Designing a minibinder against a bacterial DUF2695 domain-containing protein

Target, a DUF2695 domain-containing protein: MVPATRNSQSDTSHDRRPPIPLSSLGDIFDHLDRTSMTGYECDHTFALTSTFLQKNNLPVEATLEWLGENGAGCDCEVIFNVCPEWEDAVGYTPPDEDDA

Starting binder: SADEEFIAEARAFLEAQRGRIRAMILERLRAYPNGISRTAKYRLLREIARIVAGEVAGYLSERERSLFWAEGAQFLMRLVAEILEERRARQ

Structure prediction before any mutation:
């Protein structure tokens, strides 16, 4: 299954936020990206992601559910499918827009 | 199990395609001579994954397509890491 393009017509400013801080989501992406460079083999589960969440006292079940809603069924897909769509939000500093 | 047998076949198929996939990565990396951001890296790899998965999609069930995508992602991430490490070693 190629990731099917869902309805991409949404121009709304509303985002479905993860049940963890965006900084923690960014930390998950960093962890997975670095681990992939060491030759880690994904077993088609969330083993790395869930371990990271547990170690950091973050909600495991809610976060994995959110990741599934955003296209990930395993650790590889968290970084491969979710990271490119959420990278800007993870490191985003709110713009100073009130002068426009 | 059927999933395990398919995963092994997908890995063998990807390895047989390694030279071609490596060339696809190298060609696209030419746009990033001074380094590639994480976002650009995964966008590049997803483009290649879509091409490779699209070539075989007609032969696969929905479950097999899902497994193949995940195996392709893992394969591409390992291969690009090797390529980028080789580039650093040459610099």
């Amino acid at each position: 299954m190629v990731p099917a393009t869902r309805n991409s017509q949404s121009d709304t400013s509303h985002d479905r936020r993860p049940p963890i801080p965006l900084s923690s989501l960014g930390d998950i992406f960093d962890h997975l990206d670095r681990t992939s460079m060491t030759g880690y083999e994904c077993d088609h589960t969330f083993a790395l992601t869930s371990t990271f969440l547990q170690k950091n006292n973050l909600p495991v079940e809610a976060t994995l559910e959110w990741l599934g809603e955003n296209g990930a069924g395993c650790d590889c897909e968290v970084i491969f499918n979710v990271c490119p769509e959420w990278e800007d939000a993870v490191g985003y500093t709110p713009p100073d827009e009130d002068d426009a | 199990s059927a999933d395990e047998e398919f995963i092994a076949e997908a890995r063998a198929f990807l390895e047989a395609q390694r030279g071609r996939i490596r060339a696809m990565i190298l060609e696209r990396l030419r746009a990033y001579p001074n380094g590639i951001s994480r976002t650009a890296k995964y966008r590049l790899l997803r483009e290649i994954a879509r091409i490779v998965a699209g070539e075989v999609a007609g032969y696969l069930s929905e479950r097999e397509r899902s497994l193949f995508w995940a195996e392709g992602a893992q394969f591409l991430m390992r291969l690009v890491a090797e390529i980028l490490e080789e580039r650093r070693a040459r610099q």

None of these binders was made or assayed; all structures and binding effects are predictions.

1. The starting binder is the first template, the design to beat. R38K alters an arginine that forms salt bridges with target D30 and E87, and A73L enlarges an alanine resting against target F80. Does this design hold the target more tightly? Result: Seemingly not; its predicted grip loosens greatly, and no reliable binding geometry emerges. Lysine may bridge the acids poorly, or leucine may crowd the ring.

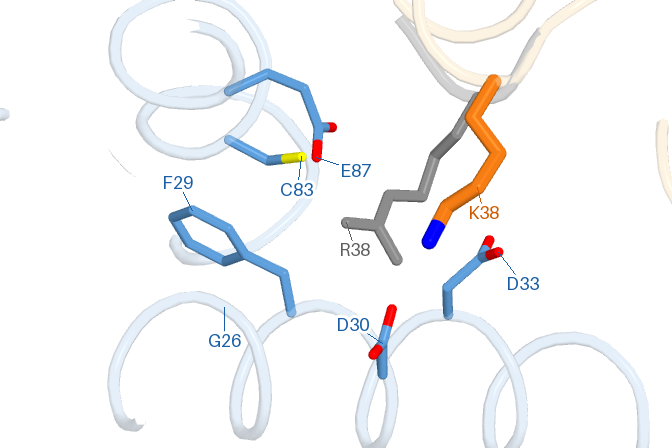
R38K is overlaid on the template's pose near target D30, D33 and E87, with the old side chain gray, the new one orange and target residues blue. In every panel, a dashed line is a polar contact in that particular model; the text counts only contacts that most of the models share.

2. R38N shortens the same arginine, while W69Q replaces a tryptophan that contacts target E77 and F80 and hydrogen-bonds to target N81. Would one anticipate lower predicted affinity than the template's? Result: Yes, far weaker binding is predicted, with the binder's placement uncertain. The amides probably replace neither the charge nor the broad aromatic surface.

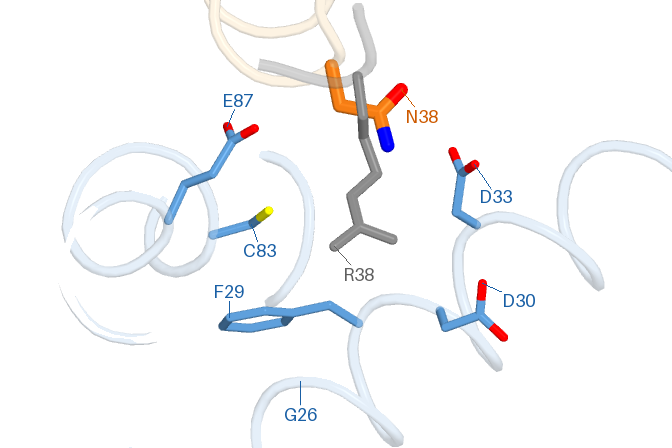
R38N is shown with target D30, D33 and E87.

3. Binder A70 only grazes target H44, C74, C76 and E77, and binder A81 contacts target M37. How would predicted binding shift with A70R and A81R? Result: It would probably strengthen, and this design becomes the template. The binder repositions, with R70 lying along target H44 and C74 and forming a salt bridge with target E77. Binder R81 meets target M37 and G39, and binder L84 also reaches that methionine. Added reach and complementary charge plausibly help, though neither mutation is tested alone.

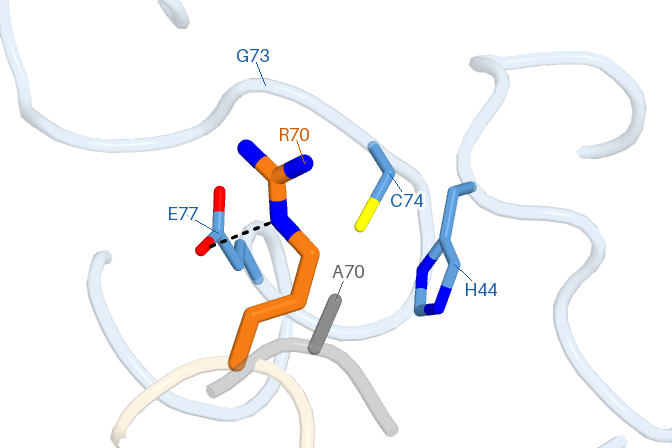
A70R is shown with target H44, C74 and E77.

4. L45V shortens a leucine touching target F80, and L84I reshapes one touching target M37. Is the effect on predicted affinity positive, negative, or null? Result: Strongly negative, with no dependable pose. Both replacements branch close to the backbone, which may spoil the fit or strain the helices.

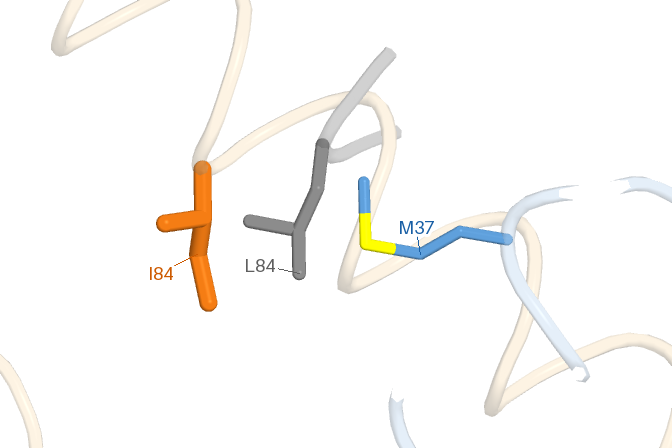
L84I is shown beside target M37.

5. Binder Q74 hydrogen-bonds to target E41, H44 and the C42 backbone, while binder R78 forms a salt bridge with target E41. Would you expect Q74S and R78S to loosen the hold? Result: No, they tighten the predicted hold, and both join the template. The serines hardly reach the target, while binder Y42 regains a contact with target F80 lost in design 3. The contacts do not clearly explain the gain, though exposed polar bonds often contribute little because water competes for them.

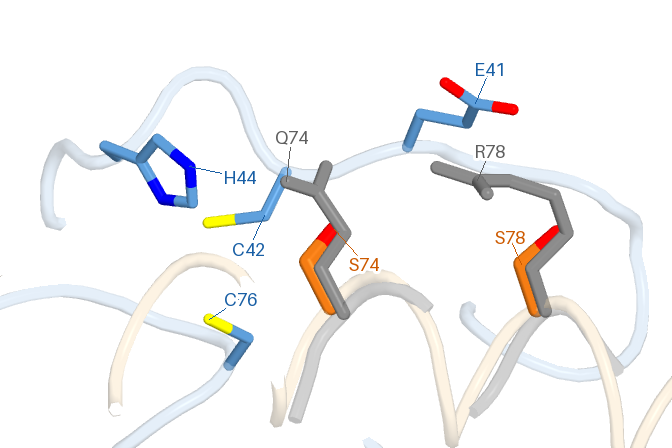
Q74S and R78S are shown with target E41, C42, H44 and C76.

6. G72L changes a glycine with no lasting target contact, and M77I changes a methionine nestled against target C76, I79 and F80. Does this design hold on more tightly? Result: Seemingly not; its predicted grip stays similar, so the template stands. Binder L72 finds no steady partner, and I77 keeps target C76 and F80 but loses I79. Binder Y42 and L84 also leave target F80 and M37, respectively, suggesting that these contacts are dispensable.

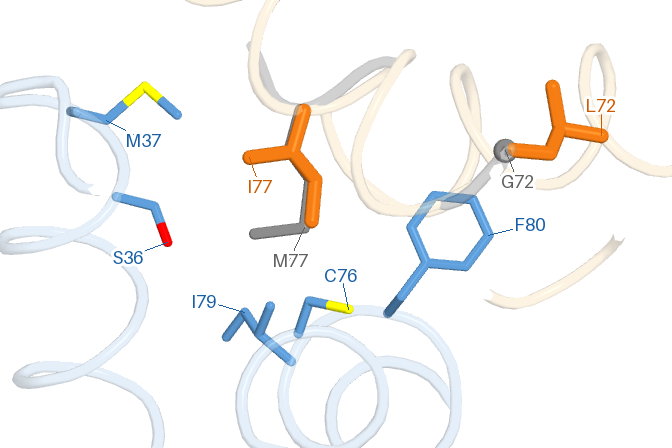
M77I and G72L are shown with target C76, I79 and F80.

7. Binder I36 brushes target E97, binder L84 contacts target M37, and binder R87 has no steady partner. Would one anticipate a drop in computed affinity with I36M, L84P and R87Q? Result: Yes, much weaker binding is predicted, and the complex is poorly defined. Proline is the natural suspect because it interrupts a helix's backbone hydrogen bonds.

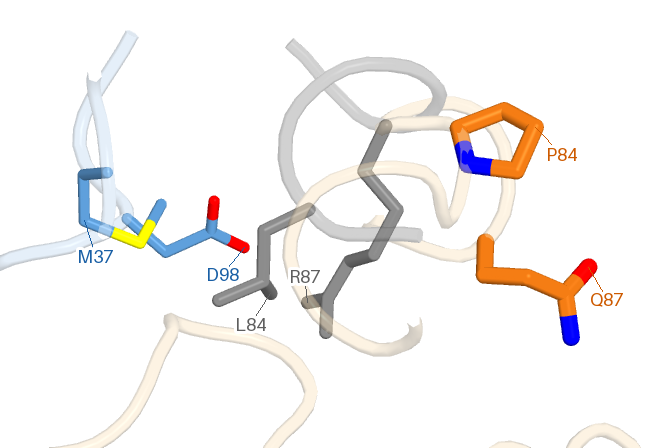
L84P and R87Q are overlaid on the template's pose near target M37 and D98.

8. Binder Y42 hydrogen-bonds to target D33 and touches target I79 and F80. Binder W69 engages target F80 and N81, while binder R88 makes no lasting contact. How would modelled binding shift with Y42F, W69N and R88Y? Result: It would likely weaken sharply, with no trustworthy pose. Losing the tyrosine hydroxyl, the tryptophan ring or both could be responsible.

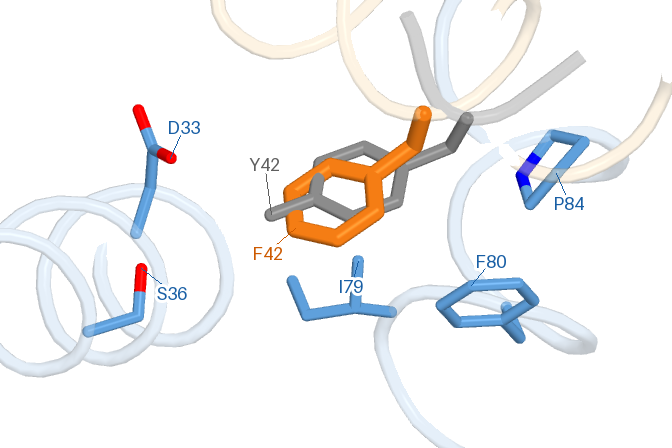
Y42F is shown with target D33, I79 and F80.

9. Binder R38 now lies against target F29, D33, C83 and Y92 while pairing with target D30 and E87; binder R70 pairs with target E77. Is the effect of R38H and R70N positive, negative, or null? Result: Negative, with a large predicted loss of affinity and no settled geometry. These shorter, mostly neutral side chains probably cannot sustain the salt bridges.

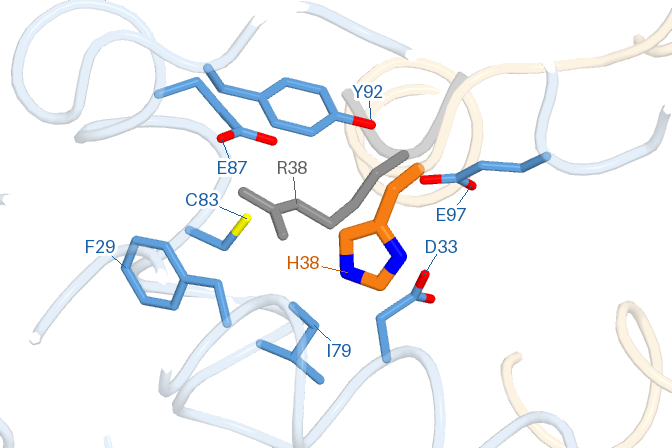
R38H is overlaid on the template's pose near target F29, D33, E87 and Y92.

10. Binder S37 touches target P94, and binder A49 touches target F80. Binder R46 lies across target F80 and P84 and pairs with target E85. Would you expect S37D, R46F and A49K to loosen the hold? Result: Yes, the modelled hold loosens greatly, leaving the new contacts unknown. Likely costs include a lost salt bridge and a charge pushed against a nonpolar ring.

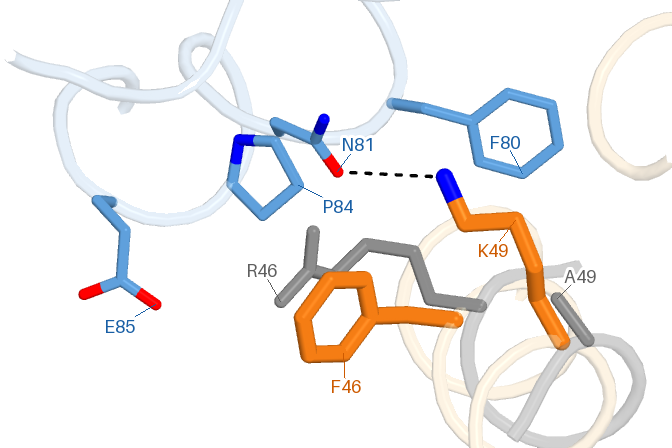
R46F and A49K are shown with target F80, P84 and E85.

11. I36T changes the loop residue skimming target E97, and R70H replaces the arginine paired with target E77. Does this design hold on more tightly? Result: Seemingly not; its predicted grip is far looser. Binder H70 touches target H44, C74, C76 and E77 but forms no salt bridge. Binder T36 has no steady partner, and R38 no longer rests against target Y92. Filling the space at position 70 may be insufficient without charge, although I36T could also contribute.

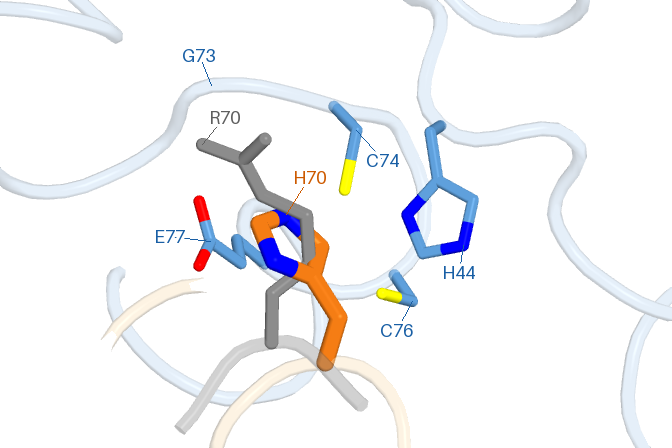
R70H is shown with target H44, C74, C76 and E77.

12. R46E and R70E reverse the charges paired with target E85 and E77. Would one anticipate lower predicted affinity? Result: Yes, a steep decline is predicted, and no convincing arrangement appears. Glutamates facing glutamates probably turn attraction into repulsion.

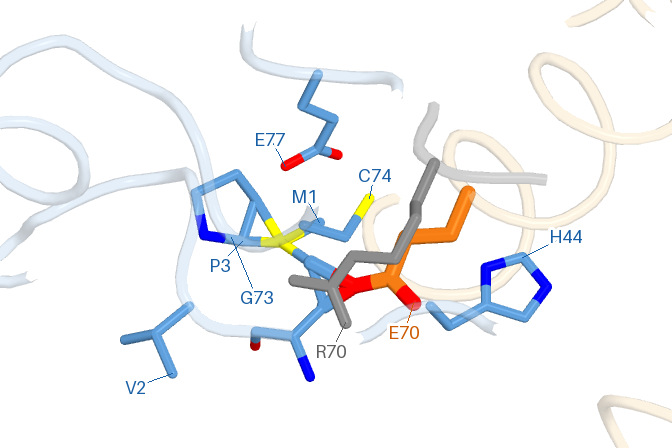
R70E is shown with target H44, C74 and E77.

13. Binder R11 only brushes target H44, whereas binder K41 forms a salt bridge with target D33. How would predicted binding shift with R11I and K41A? Result: It would likely weaken greatly, with the pose in doubt. The missing bridge is a plausible cause, though both mutations remove positive charge against an acidic target.

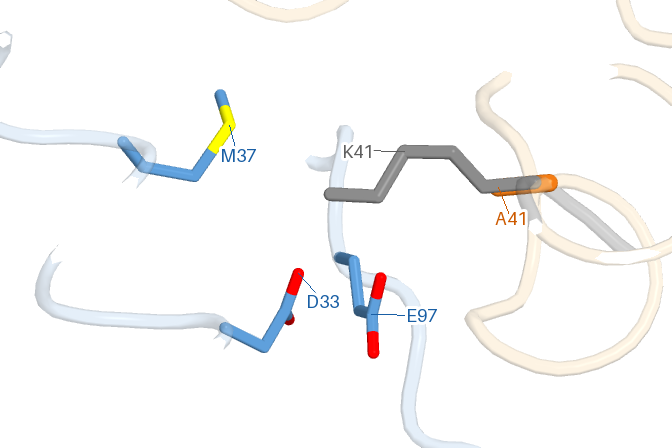
K41A is overlaid on the template's pose near target D33, M37 and E97.

14. E71D shortens a glutamate hydrogen-bonded to target H44, and A73E replaces the alanine against target F80. Is the computed effect on affinity positive, negative, or null? Result: It is strongly negative, and the binder cannot be placed reliably. Aspartate may fall short of the histidine, while glutamate, like leucine in design 1, may be too large for position 73.

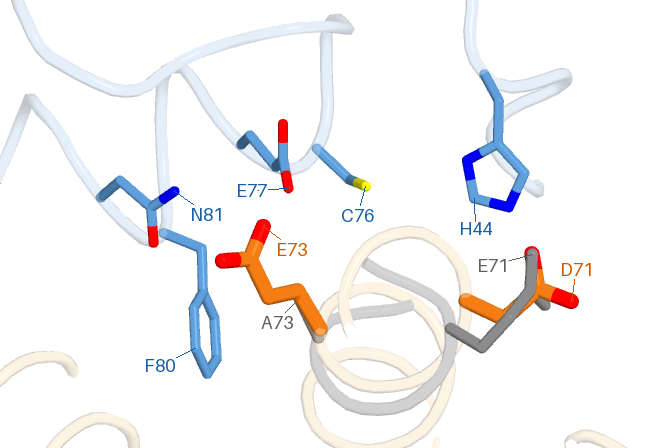
A73E and E71D are overlaid on the template's pose near target H44, E77 and F80.

15. Binder W69 engages target F80 and N81, binder E71 bonds to target H44, and the binder's terminal Q91 has no steady partner. Would you expect W69Y, E71H and Q91H to loosen the hold? Result: Yes, it is predicted to loosen severely, without a clear pose. Tyrosine may not match tryptophan's shape, or histidine may lose the glutamate's hydrogen bond.

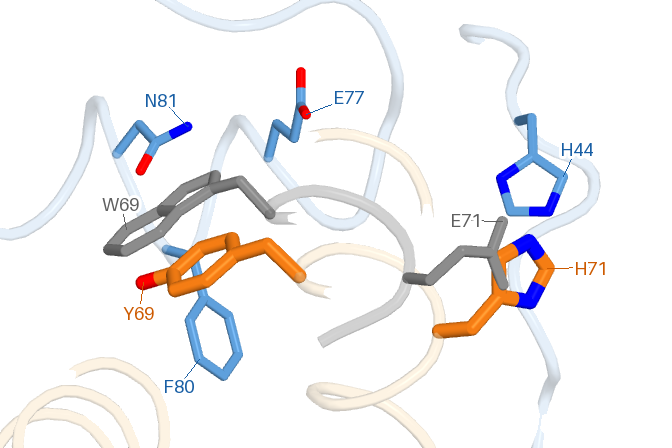
W69Y and E71H are shown with target H44, F80 and N81.

16. W69L replaces the same tryptophan, and R81M replaces the arginine lying over target M37 and G39. Does this design hold on more tightly? Result: Seemingly not; its predicted grip loosens greatly, and its contacts are uncertain. Nonpolar bulk alone appears insufficient at one or both positions.

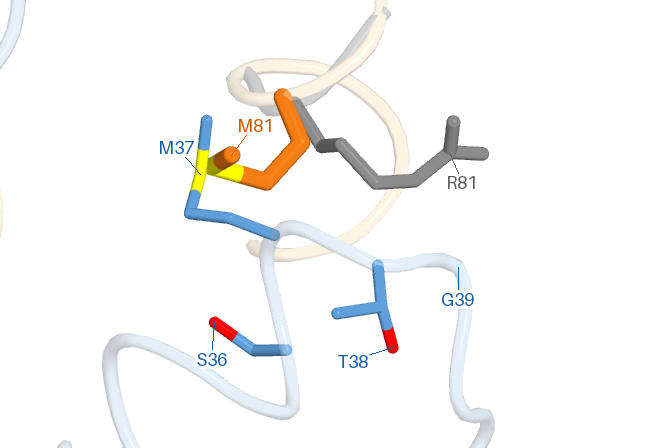
R81M is overlaid on the template's pose near target M37 and G39.

17. Y42T removes the ring spanning target D33, I79 and F80, while R81Y changes the arginine over target M37 and G39. Would one anticipate a fall in modelled affinity? Result: Yes, far weaker binding is predicted, with no well-defined complex. Threonine probably lacks the reach, though a rigid ring at binder position 81 may also fit badly.

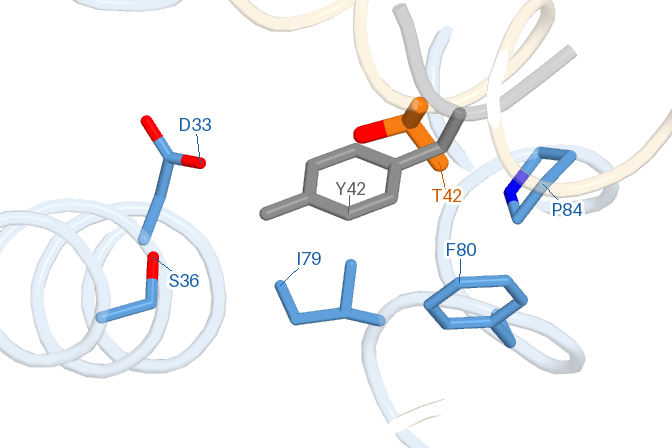
Y42T is shown with target D33, I79 and F80.

18. Binder R65 and S66 make no lasting target contact, and M77 sits against target C76, I79 and F80. How would computed binding shift with R65Y, S66E and M77I? Result: It would probably strengthen, and all three enter the template. Binder Y65 grazes target M1 and P3, binder E66 grazes target E77, and binder K41 gains target M37. The contact losses of design 6 recur, and binder R38 loses its bridge to target D30. Since M77I brings no gain alongside G72L, the other two mutations may matter, but the contacts do not explain how.

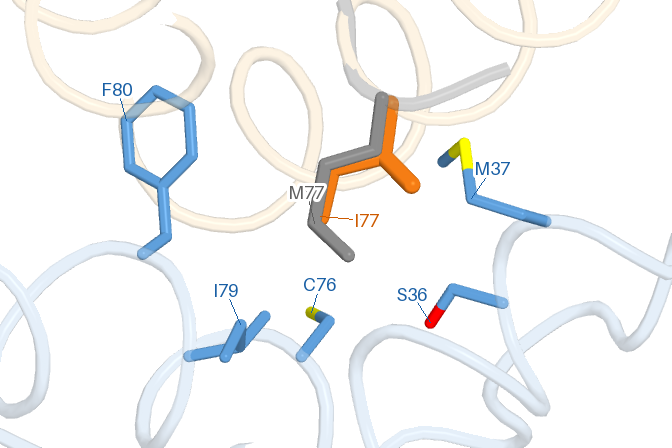
M77I is shown with target C76, I79 and F80.

19. G35K alters a loop glycine without a steady partner, and R38Y replaces the arginine that pairs with target E87 and contacts target F29, D33, C83 and Y92. Is the effect on predicted affinity positive, negative, or null? Result: Strongly negative. The binder shifts, with K35 touching target E97 and binder Y38 hydrogen-bonding to the target G26 backbone. Binder Y42, R43 and R46 gain polar contacts too, but these apparently cannot compensate for the lost arginine and altered pose.

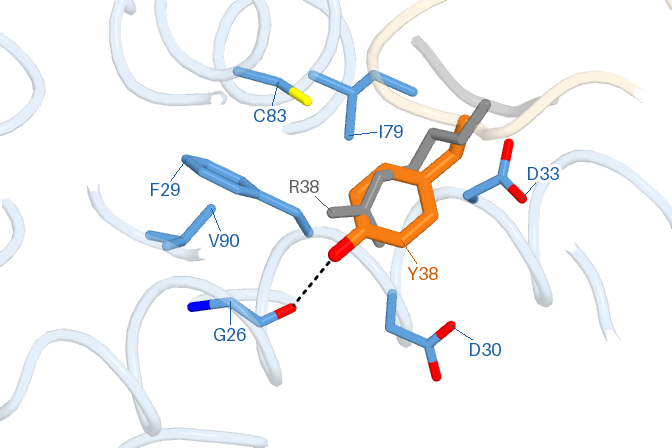
R38Y is shown with target G26, F29, D30, D33 and C83.

Design 18 is the best overall, carrying R65Y, S66E, A70R, Q74S, M77I, R78S and A81R, and is predicted to bind far better than the starting binder.

Final sequence: SADEEFIAEARAFLEAQRGRIRAMILERLRAYPNGISRTAKYRLLREIARIVAGEVAGYLSEREYELFWREGASFLISLVREILEERRARQ

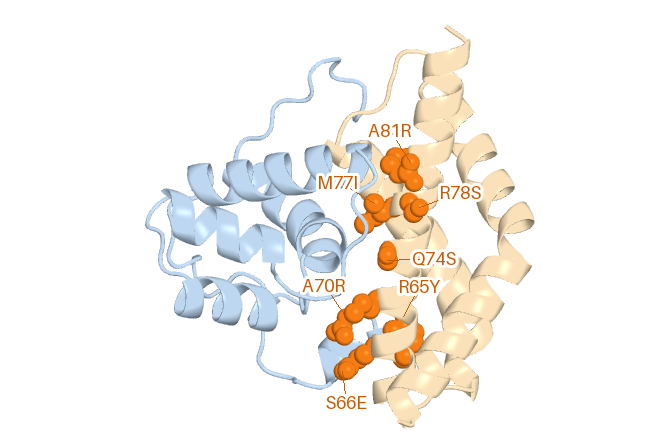
The final complex shows the target in pale blue, the binder in pale orange and side chains changed from the start as orange spheres.

The predictions favor a nonpolar cradle around target F80, built from binder L45, A49, W69, A73, L76 and isoleucine or methionine at 77. Around it, they favor long, positive side chains facing the target's acids: binder R38, K41, R46 and R70 pair with target E87, D33, E85 and E77, respectively. Binder T39, Y42, W69 and E71 supply hydrogen bonds to target E87, D33, N81 and H44, in that order, and binder R81 covers target M37 and G39. Small serines suffice at binder positions 74 and 78.

Because every design combines mutations, the cautions are inferences. The predictions disfavor removing or reversing those positive charges, replacing binder Y42 or W69, enlarging binder A49 or A73, and putting proline into a contact helix.